An arginine stood out on the target, a YopX family protein from Blautia. It put a positive charge beside a stretch of aromatic, aliphatic and proline side chains, and the starting binder, a nanobody, met it with aspartates from CDR3.

The target sequence was: MKRIIDGMEMKFRIFDCIHKTTWIAGTDQHDTFHIWEDNQVSYYNYQTGEPSLLPGEEMPDDGSGYILMRYTGKHDAEGNEVYEGDVIENPDGVQMEIRYGVYQGYCPADRCFMDSVGFYAVGEGLPEMPIGCLEDYAVVVGNVWENPELKVGGPSGESNQI

The nanobody began as: QVQLVESGGGLVQAGGSLRLSCAASGRTSSIFLMGWFRQAPGKERDIVAAINWFILETYYADSVKGRFTISRDNAKNTVYLQMNSLKPEDTAVYYCNADYYLGGERDIGDSWGQGTQVTVSS

Folding the sequences together gives this model.
């Protein structure tokens, strides 16, 4: 059953930075979230008890250790669901990271950049752009949390710009 | 700098078809958008169609939707405008345009072709 708020499907991918595991959440009414800054989240499902604490583990209560990735509502050309933080590749081999927030979208008719809000794509040395119809051009090759080497600027902050 | 050379204009009867081409040269790896604009006598230059170089999204003015198709070649240095079901109102000088980045996210350059005349007789 889809859960939708403001036209967005309530579906998220959660990454546990400590245990390096992922799962899909937000589709169950027993899912609970507390959202912190920089996509950090506290998550618990009170019906299943997931994720369970192991002896000696601390329950995250400040958002540290968990990252929330929003579902775009779209699929790539191979039928994979696309989430915030995914890295996609177009037919020319150009890689772009999917983000959510405020970005500068270019309007061809007005020939200017305009403030926009939503999912957007970023690539090394490229302007920000809308994600478009991902099914028509994109293939997911990983995400920046499970595959930090794919992050624009790299996991150490080094730039690979030409 | 990016240099643009248009071709394919001419005289055609209403209902006919033309295909415009625009070959880009120079710093073409920096292009993020190419498109076509047109200008009729005494009118301002208006957008006709555009294509995003990375996400391949296309834009069309309402007046040409369903009749015109923008595309690019596999070598990524030529853009085409296939114009079908032409009307006398489509008569104009058609200009190729490229927008390209200069090294910073907001540092944008643009280039324009010399224009190619399209004349549609009734």
């Amino acid at each position: 059953m889809k859960r939708i708020i403001d036209g967005m499907e309530m579906k998220f991918r959660i990454f546990d930075c400590i245990h390096k595991t992922t799962w899909i959440a937000g589709t169950d009414q027993h899912d609970t979230f507390h959202i912190w800054e920089d996509n950090q989240v506290s998550y618990y499902n009170y019906q299943t008890g997931e994720p369970s604490l192991l002896p000696g583990e601390e329950m995250p209560d400040d958002g540290s250790g968990y990252i929330l990735m929003r579902y775009t509502g779209k699929h790539d050309a191979e039928g994979n669901e696309v989430y915030e933080g995914d890295v996609i590749e177009n037919p020319d081999g150009v890689q772009m990271e999917i983000r959510y927030g405020v970005y500068q979208g270019y309007c061809p008719a007005d020939r200017c950049f305009m403030d926009s809000v939503g999912f957007y794509a970023v690539g090394e040395g490229l302007p920000e752009m809308p994600i478009g119809c991902l099914e028509d051009y994109a293939v997911v090759v990983g995400n920046v949390w499970e595959n930090p080497e794919l992050k624009v600027g790299g996991p150490s902050g080094e730039s690979n710009q030409i | 700098q990016v240099q643009l050379v248009e071709s394919g204009g001419g005289l055609v009867q209403a209902g006919g078809s033309l295909r415009l081409s625009c070959a880009a040269s120079g710093r073409t790896s920096s292009i993020f958008l190419m498109g076509w604009f047109r200008q009729a006598p005494g009118k301002e230059r208006d957008i006709v169609a555009a294509i995003n170089w990375f996400i391949l999204e296309t834009y069309y003015a309402d007046s040409v939707k369903g009749r015109f198709t923008i595309s690019r070649d596999n070598a990524k240095n030529t853009v085409y405008l296939q114009m079908n079901s032409l009307k006398p109102e489509d008569t104009a000088v058609y200009y190729c345009n490229a927008d390209y980045y200069l090294g910073g996210e907001r540092d944008i350059g643009d280039s324009w072709g010399q224009g190619t005349q399209v004349t549609v007789s009734s």

Every structure and outcome here was predicted by computation, and none was measured at the bench. Numbering ran sequentially along each chain, without an antibody scheme. Each mutant was compared with its parent sequence, the best design up to that point.

We begin with Y59M in the binder's CDR2, where the tyrosine had rested against target A109. The binder bearing it was predicted to stick about as well as the parent sequence, which was kept. Methionine only grazed A109, so the ring's contact probably contributed little.

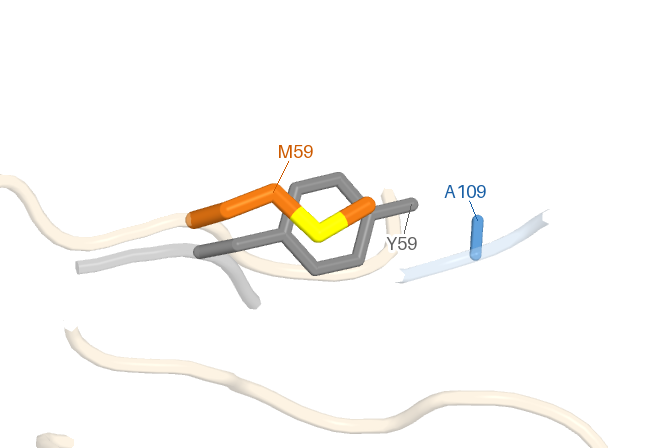
Y59M is shown beside target A109, with the old side chain gray, the new one orange and the target blue. Each close-up shows one of several predicted models, with close polar atoms joined by dashes; the description keeps to bonds found in a majority of the models.

The next mutant combined F54T and Y59E. Binder F54 had nestled among target V94, M96, L126 and M129, with its backbone hydrogen-bonded to target N90, while Y59 had touched target A109. The pair was worth a look, because it hardly moved predicted binding, and the parent stayed. Threonine kept the backbone bond and the contacts with M96 and M129, and glutamate lay against target P108. Apparently a large ring at 54 was dispensable, at least in this pairing.

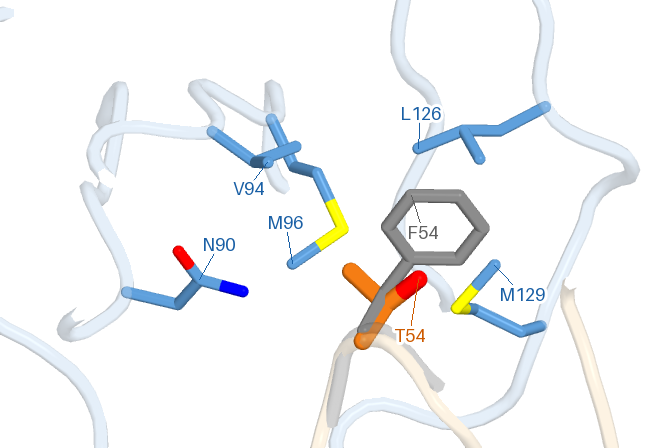
F54T is shown with target N90, V94, M96, L126 and M129.

Then F54E alone replaced that same phenylalanine in its hydrophobic patch. In this variant, modelled recognition of the target was poorer than in the parent sequence. Glutamate kept the backbone bond and added a hydrogen bond to target N90, but of the patch it touched only L126, and it sat close to target D92. Repulsion between like charges, along with the lost packing, likely outweighed the new bond.

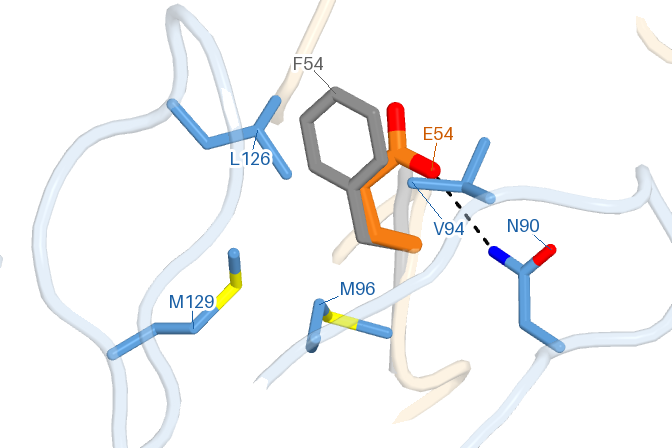
F54E is shown among target N90, V94, M96, L126 and M129.

F54T returned to that patch alongside I108L in CDR3, where isoleucine had leaned on target F113. This binder was expected to hold on about as well as the parent, and it was set aside. Threonine behaved as before, leucine reached target Y106 as well as F113, and binder Y101 slipped off target L126. Small gains and losses may have cancelled.

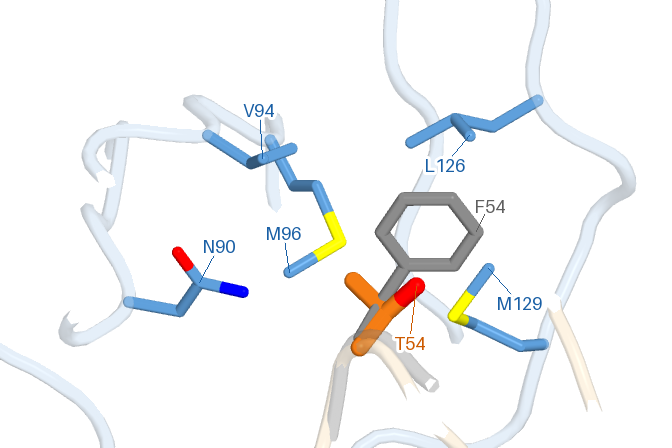
F54T appears against target N90, V94, M96, L126 and M129.

Y101G removed a CDR3 ring that had covered target L126 and P127. It deserved attention because computed binding stayed about level, leaving the parent in place. Glycine made no lasting contact with the target, which suggested that the tyrosine had added little net benefit. A side chain can touch a target without doing much to hold it.

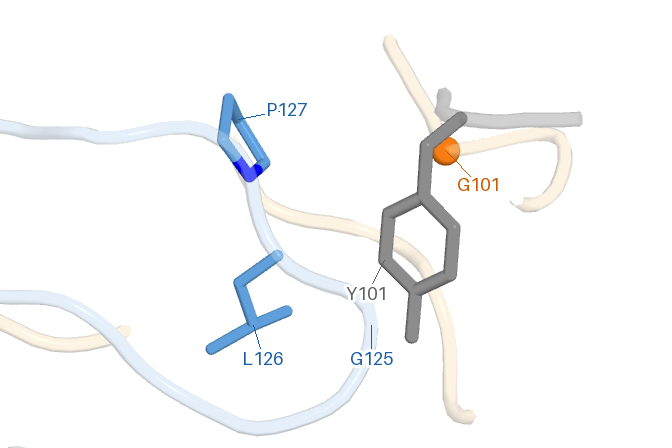
Y101G is shown near target G125, L126 and P127.

Back in CDR2, I55F replaced an isoleucine seated against target M129, P130 and Y137. Predicted recognition fell below that of the parent sequence. The ring kept M129 but otherwise lay among target I88, M96, A121, I131, G132 and L134. The backbones of binder W53 and F54 now bonded to target Y137, and F54 lost its bond to target N90. The likely reading was that the loop had shifted, at a cost the new packing did not repay.

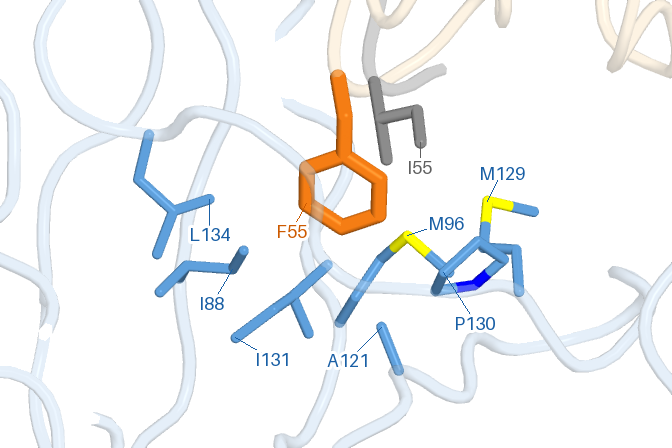
I55F is shown with target I88, M96, A121, M129, P130, I131 and L134.

Another mutant paired F32L in CDR1 with Y59A. The phenylalanine had touched target Y106 and P127, and the tyrosine target A109. The binder bearing both was predicted to stick less well than the parent. Leucine retained the same partners, but alanine had no stable contact. In the binder's framework, F37 came away from target R111, and I47 from target P108 and A109. That loosening may explain the decline, though neither replacement could be blamed alone.

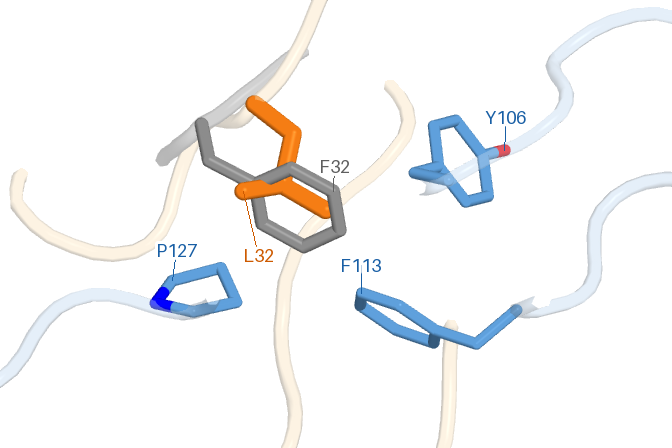
F32L is shown with target Y106, F113 and P127.

I108V trimmed the binder isoleucine that lay against target F113. It was instructive because modelled binding scarcely changed, and the parent was retained. Valine still reached F113, although binder Y101 lost target L126. A slightly smaller aliphatic group seemed sufficient against this aromatic surface.

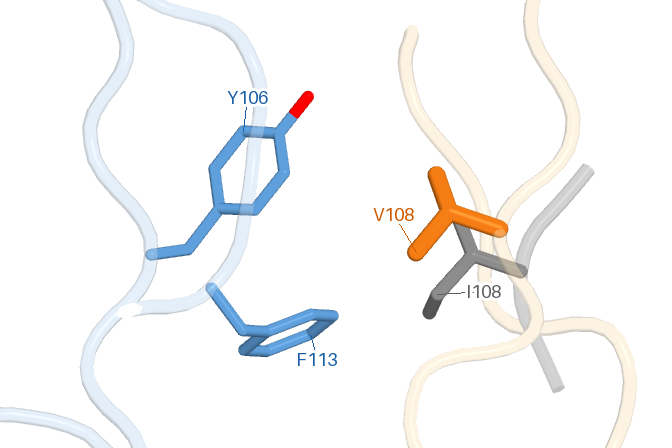
I108V is shown beside target Y106 and F113.

I55Y put tyrosine where the binder's isoleucine had met target M129, P130 and Y137. In this variant, predicted recognition was far poorer than in the parent sequence. The binder could not be placed reliably on the target, so there were no new contacts to interpret. A bulky ring with a hydroxyl to satisfy might fit badly in these hydrophobic surroundings, but that remained conjecture.

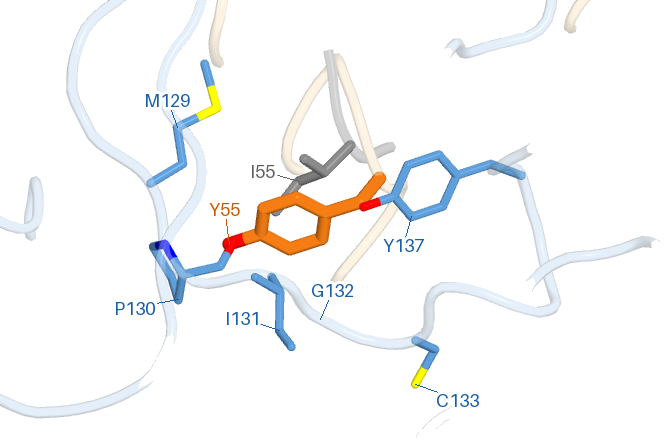
I55Y is shown with target M129, P130, I131, G132, C133 and Y137.

L33V and I55G shortened two side chains together. Binder L33 had rested on target Y106 and P108, and I55 on target M129, P130 and Y137. This mutant was expected to hold the target more weakly than the parent. Valine no longer reached P108, glycine merely brushed target C133 and Y137, and binder F54 lost its backbone bond to target N90. Reduced packing and a more flexible CDR2 were plausible causes, with each replacement's share unresolved.

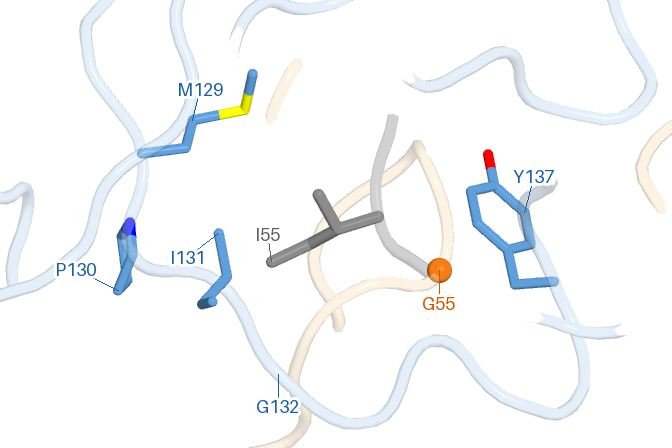
I55G is shown near target M129, P130, I131, G132 and Y137.

L33M changed only the CDR1 leucine lying on target Y106 and P108. It merited a look because it improved predicted binding, and this mutant became the parent sequence. Methionine had the same partners, while binder Y59 gained contact with target P108. Its flexible, unbranched chain may have settled more comfortably over the tyrosine and proline rings, although the contacts alone did not establish why.

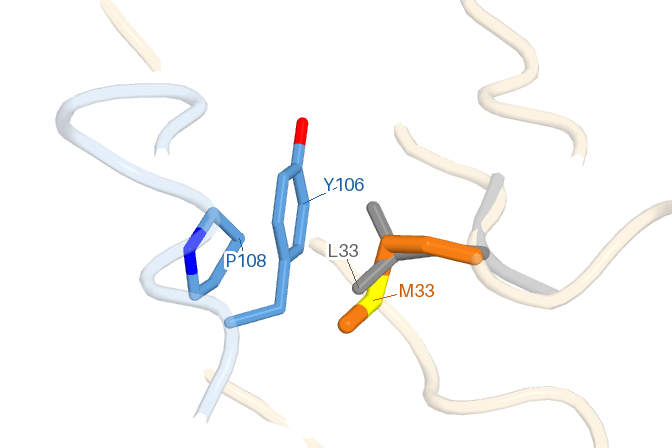
L33M is shown against target Y106 and P108.

On that background came I55P with D99S. Binder I55 had occupied its seat on target M129, P130 and Y137. D99, in CDR3, had packed against and hydrogen-bonded to target Y106 while forming a salt bridge with target R111, our opening arginine. Modelled recognition was far poorer than in the parent. Serine kept only the hydrogen bond, proline touched target M129 and I131, and binder F54 lost target V94, L126 and the N90 backbone bond. A missing charge pair and a distorted loop could both have contributed.

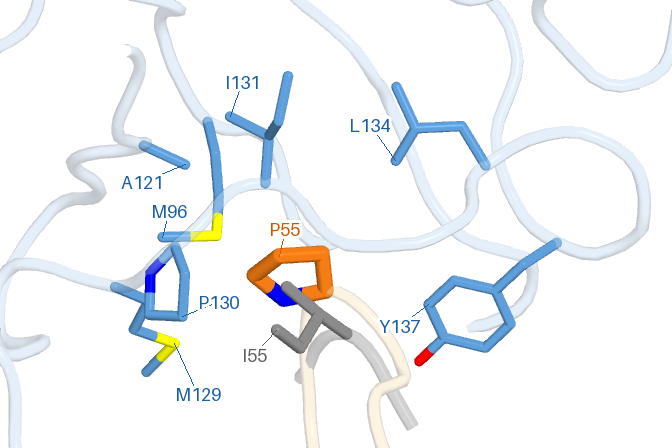
I55P is shown with target M96, A121, M129, P130, I131, L134 and Y137.

S29H and Y101F altered a CDR1 serine with no settled target contact and a tyrosine that, in this parent, lay on target G125 and L126. The binder bearing them was predicted to stick about as well as the parent, and neither was carried forward. Histidine found no regular partner, while phenylalanine kept the tyrosine's contacts and added target P127. Binder N74 also gained a hydrogen bond to target D92, without evident benefit. The hydroxyl at 101 appeared unnecessary.

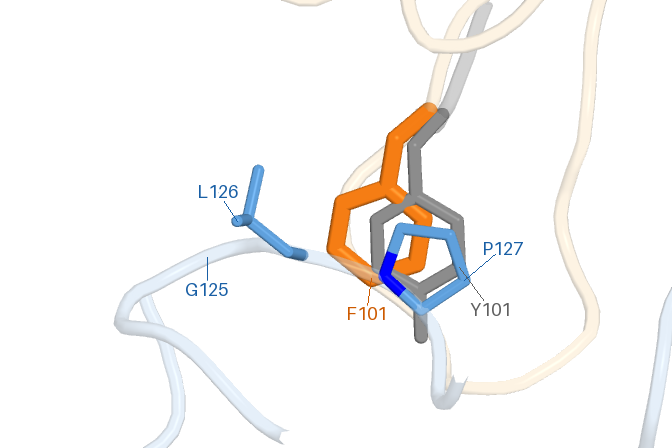
Y101F is shown beside target G125, L126 and P127.

I55F was then paired with D99E, changing the isoleucine on target M129, P130 and Y137 and the aspartate that engaged target Y106 and R111. The combination was notable because it impaired computed binding. Phenylalanine again lay toward target I88 and L134, and binder F54's bond to target N90 disappeared. Glutamate held Y106 but lacked the salt bridge, hinting that geometry mattered as well as charge. Since I55F had already hurt on its own, the cost of D99E was uncertain.

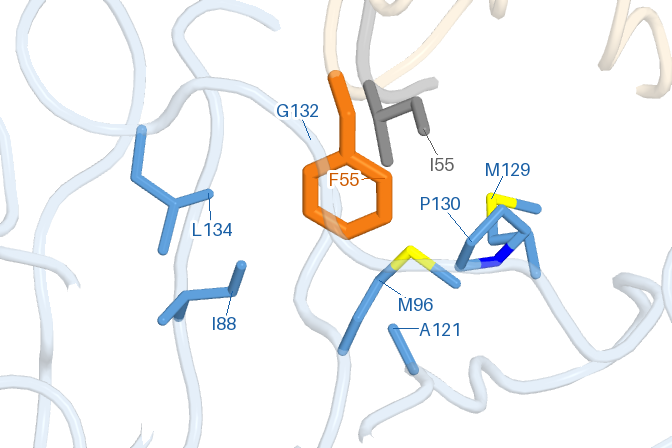
I55F appears among target I88, M96, A121, M129, P130, G132 and L134.

Y101H and I108L both fell in CDR3. The tyrosine had touched target G125 and L126, and the isoleucine, in this parent, target Y106 and F113. Predicted recognition improved, and the double mutant became the parent sequence. Histidine kept L126, leucine kept both aromatic partners, and binder F32 gained target M129. A subtle adjustment of fit seemed likely, but the contacts explained little, and neither replacement had been tried alone.

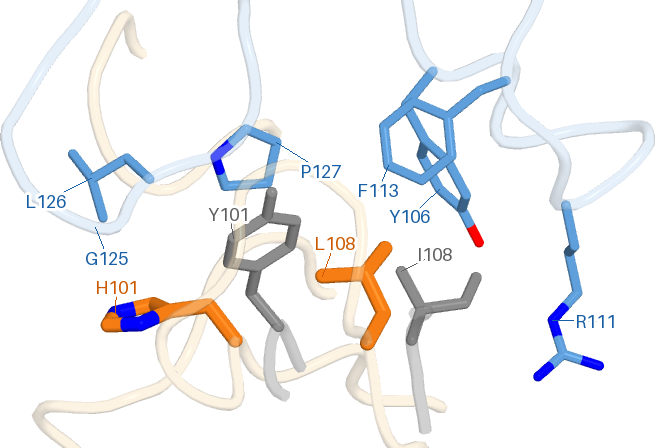
Y101H and I108L are shown with target Y106, R111, F113, G125, L126 and P127.

G104S and E105S changed CDR3 residues that had only skimmed the target, glycine at G125 and glutamate at F113, L126 and P127. This binder was expected to stick about as well as the parent, which was kept. Both serines stayed in glancing contact, and binder R106 came off target F113. These positions were probably too peripheral for the replacements to matter much.

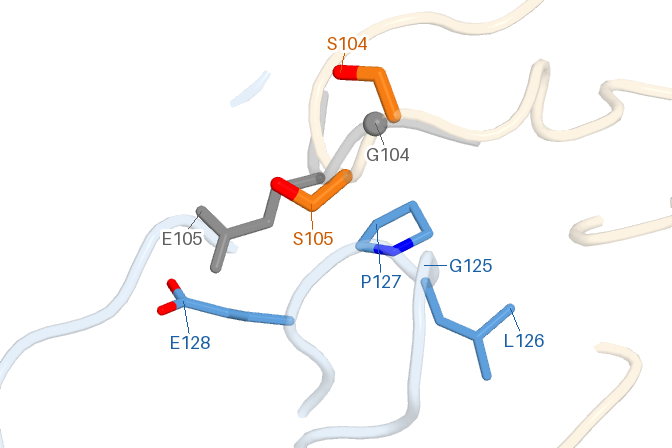
G104S and E105S are shown near target G125, L126, P127 and E128.

The best design overall carried L33M, Y101H and I108L. It was predicted to bind better than the starting nanobody, and its interface was modelled with confidence.

Its sequence was: QVQLVESGGGLVQAGGSLRLSCAASGRTSSIFMMGWFRQAPGKERDIVAAINWFILETYYADSVKGRFTISRDNAKNTVYLQMNSLKPEDTAVYYCNADYHLGGERDLGDSWGQGTQVTVSS

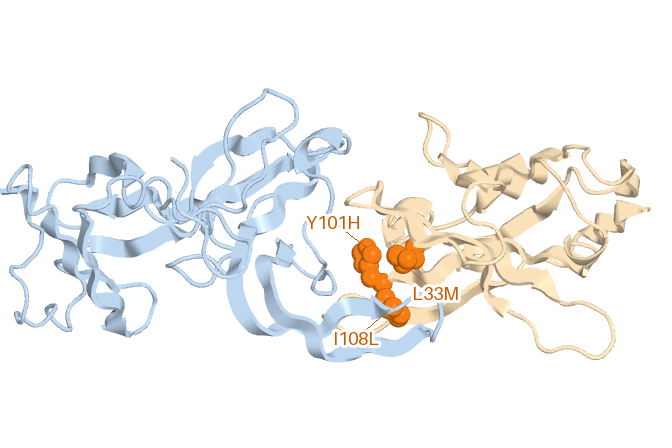
The whole final complex is shown with the target pale blue, the binder pale orange and the side chains changed by L33M, Y101H and I108L as orange spheres.

So what did this target want from a binder? The predictions favored hydrophobic cover for target Y106, P108 and F113, supplied by binder F32, methionine at 33 and an aliphatic residue at 108. Around target R111, the favored designs kept binder aspartates at 99 and 110, with framework F37 against the arginine. In CDR2 they kept isoleucine at 55, resting on target P130 and Y137, and the backbone bond from binder 54 to target N90. An uncharged side chain suited 54, while 59, 101, 104 and 105 tolerated change, with histidine at 101 in the best combination.

The predictions argued against a negative charge at binder 54, near target D92, and against aromatic rings at binder 55. Glycine or proline at 55, smaller residues at 32 or 33, and replacements of D99 also called for caution, though they were seen only in double mutants. Above all, the models favored modest changes in fit that left CDR2 seated and the target's arginine paired.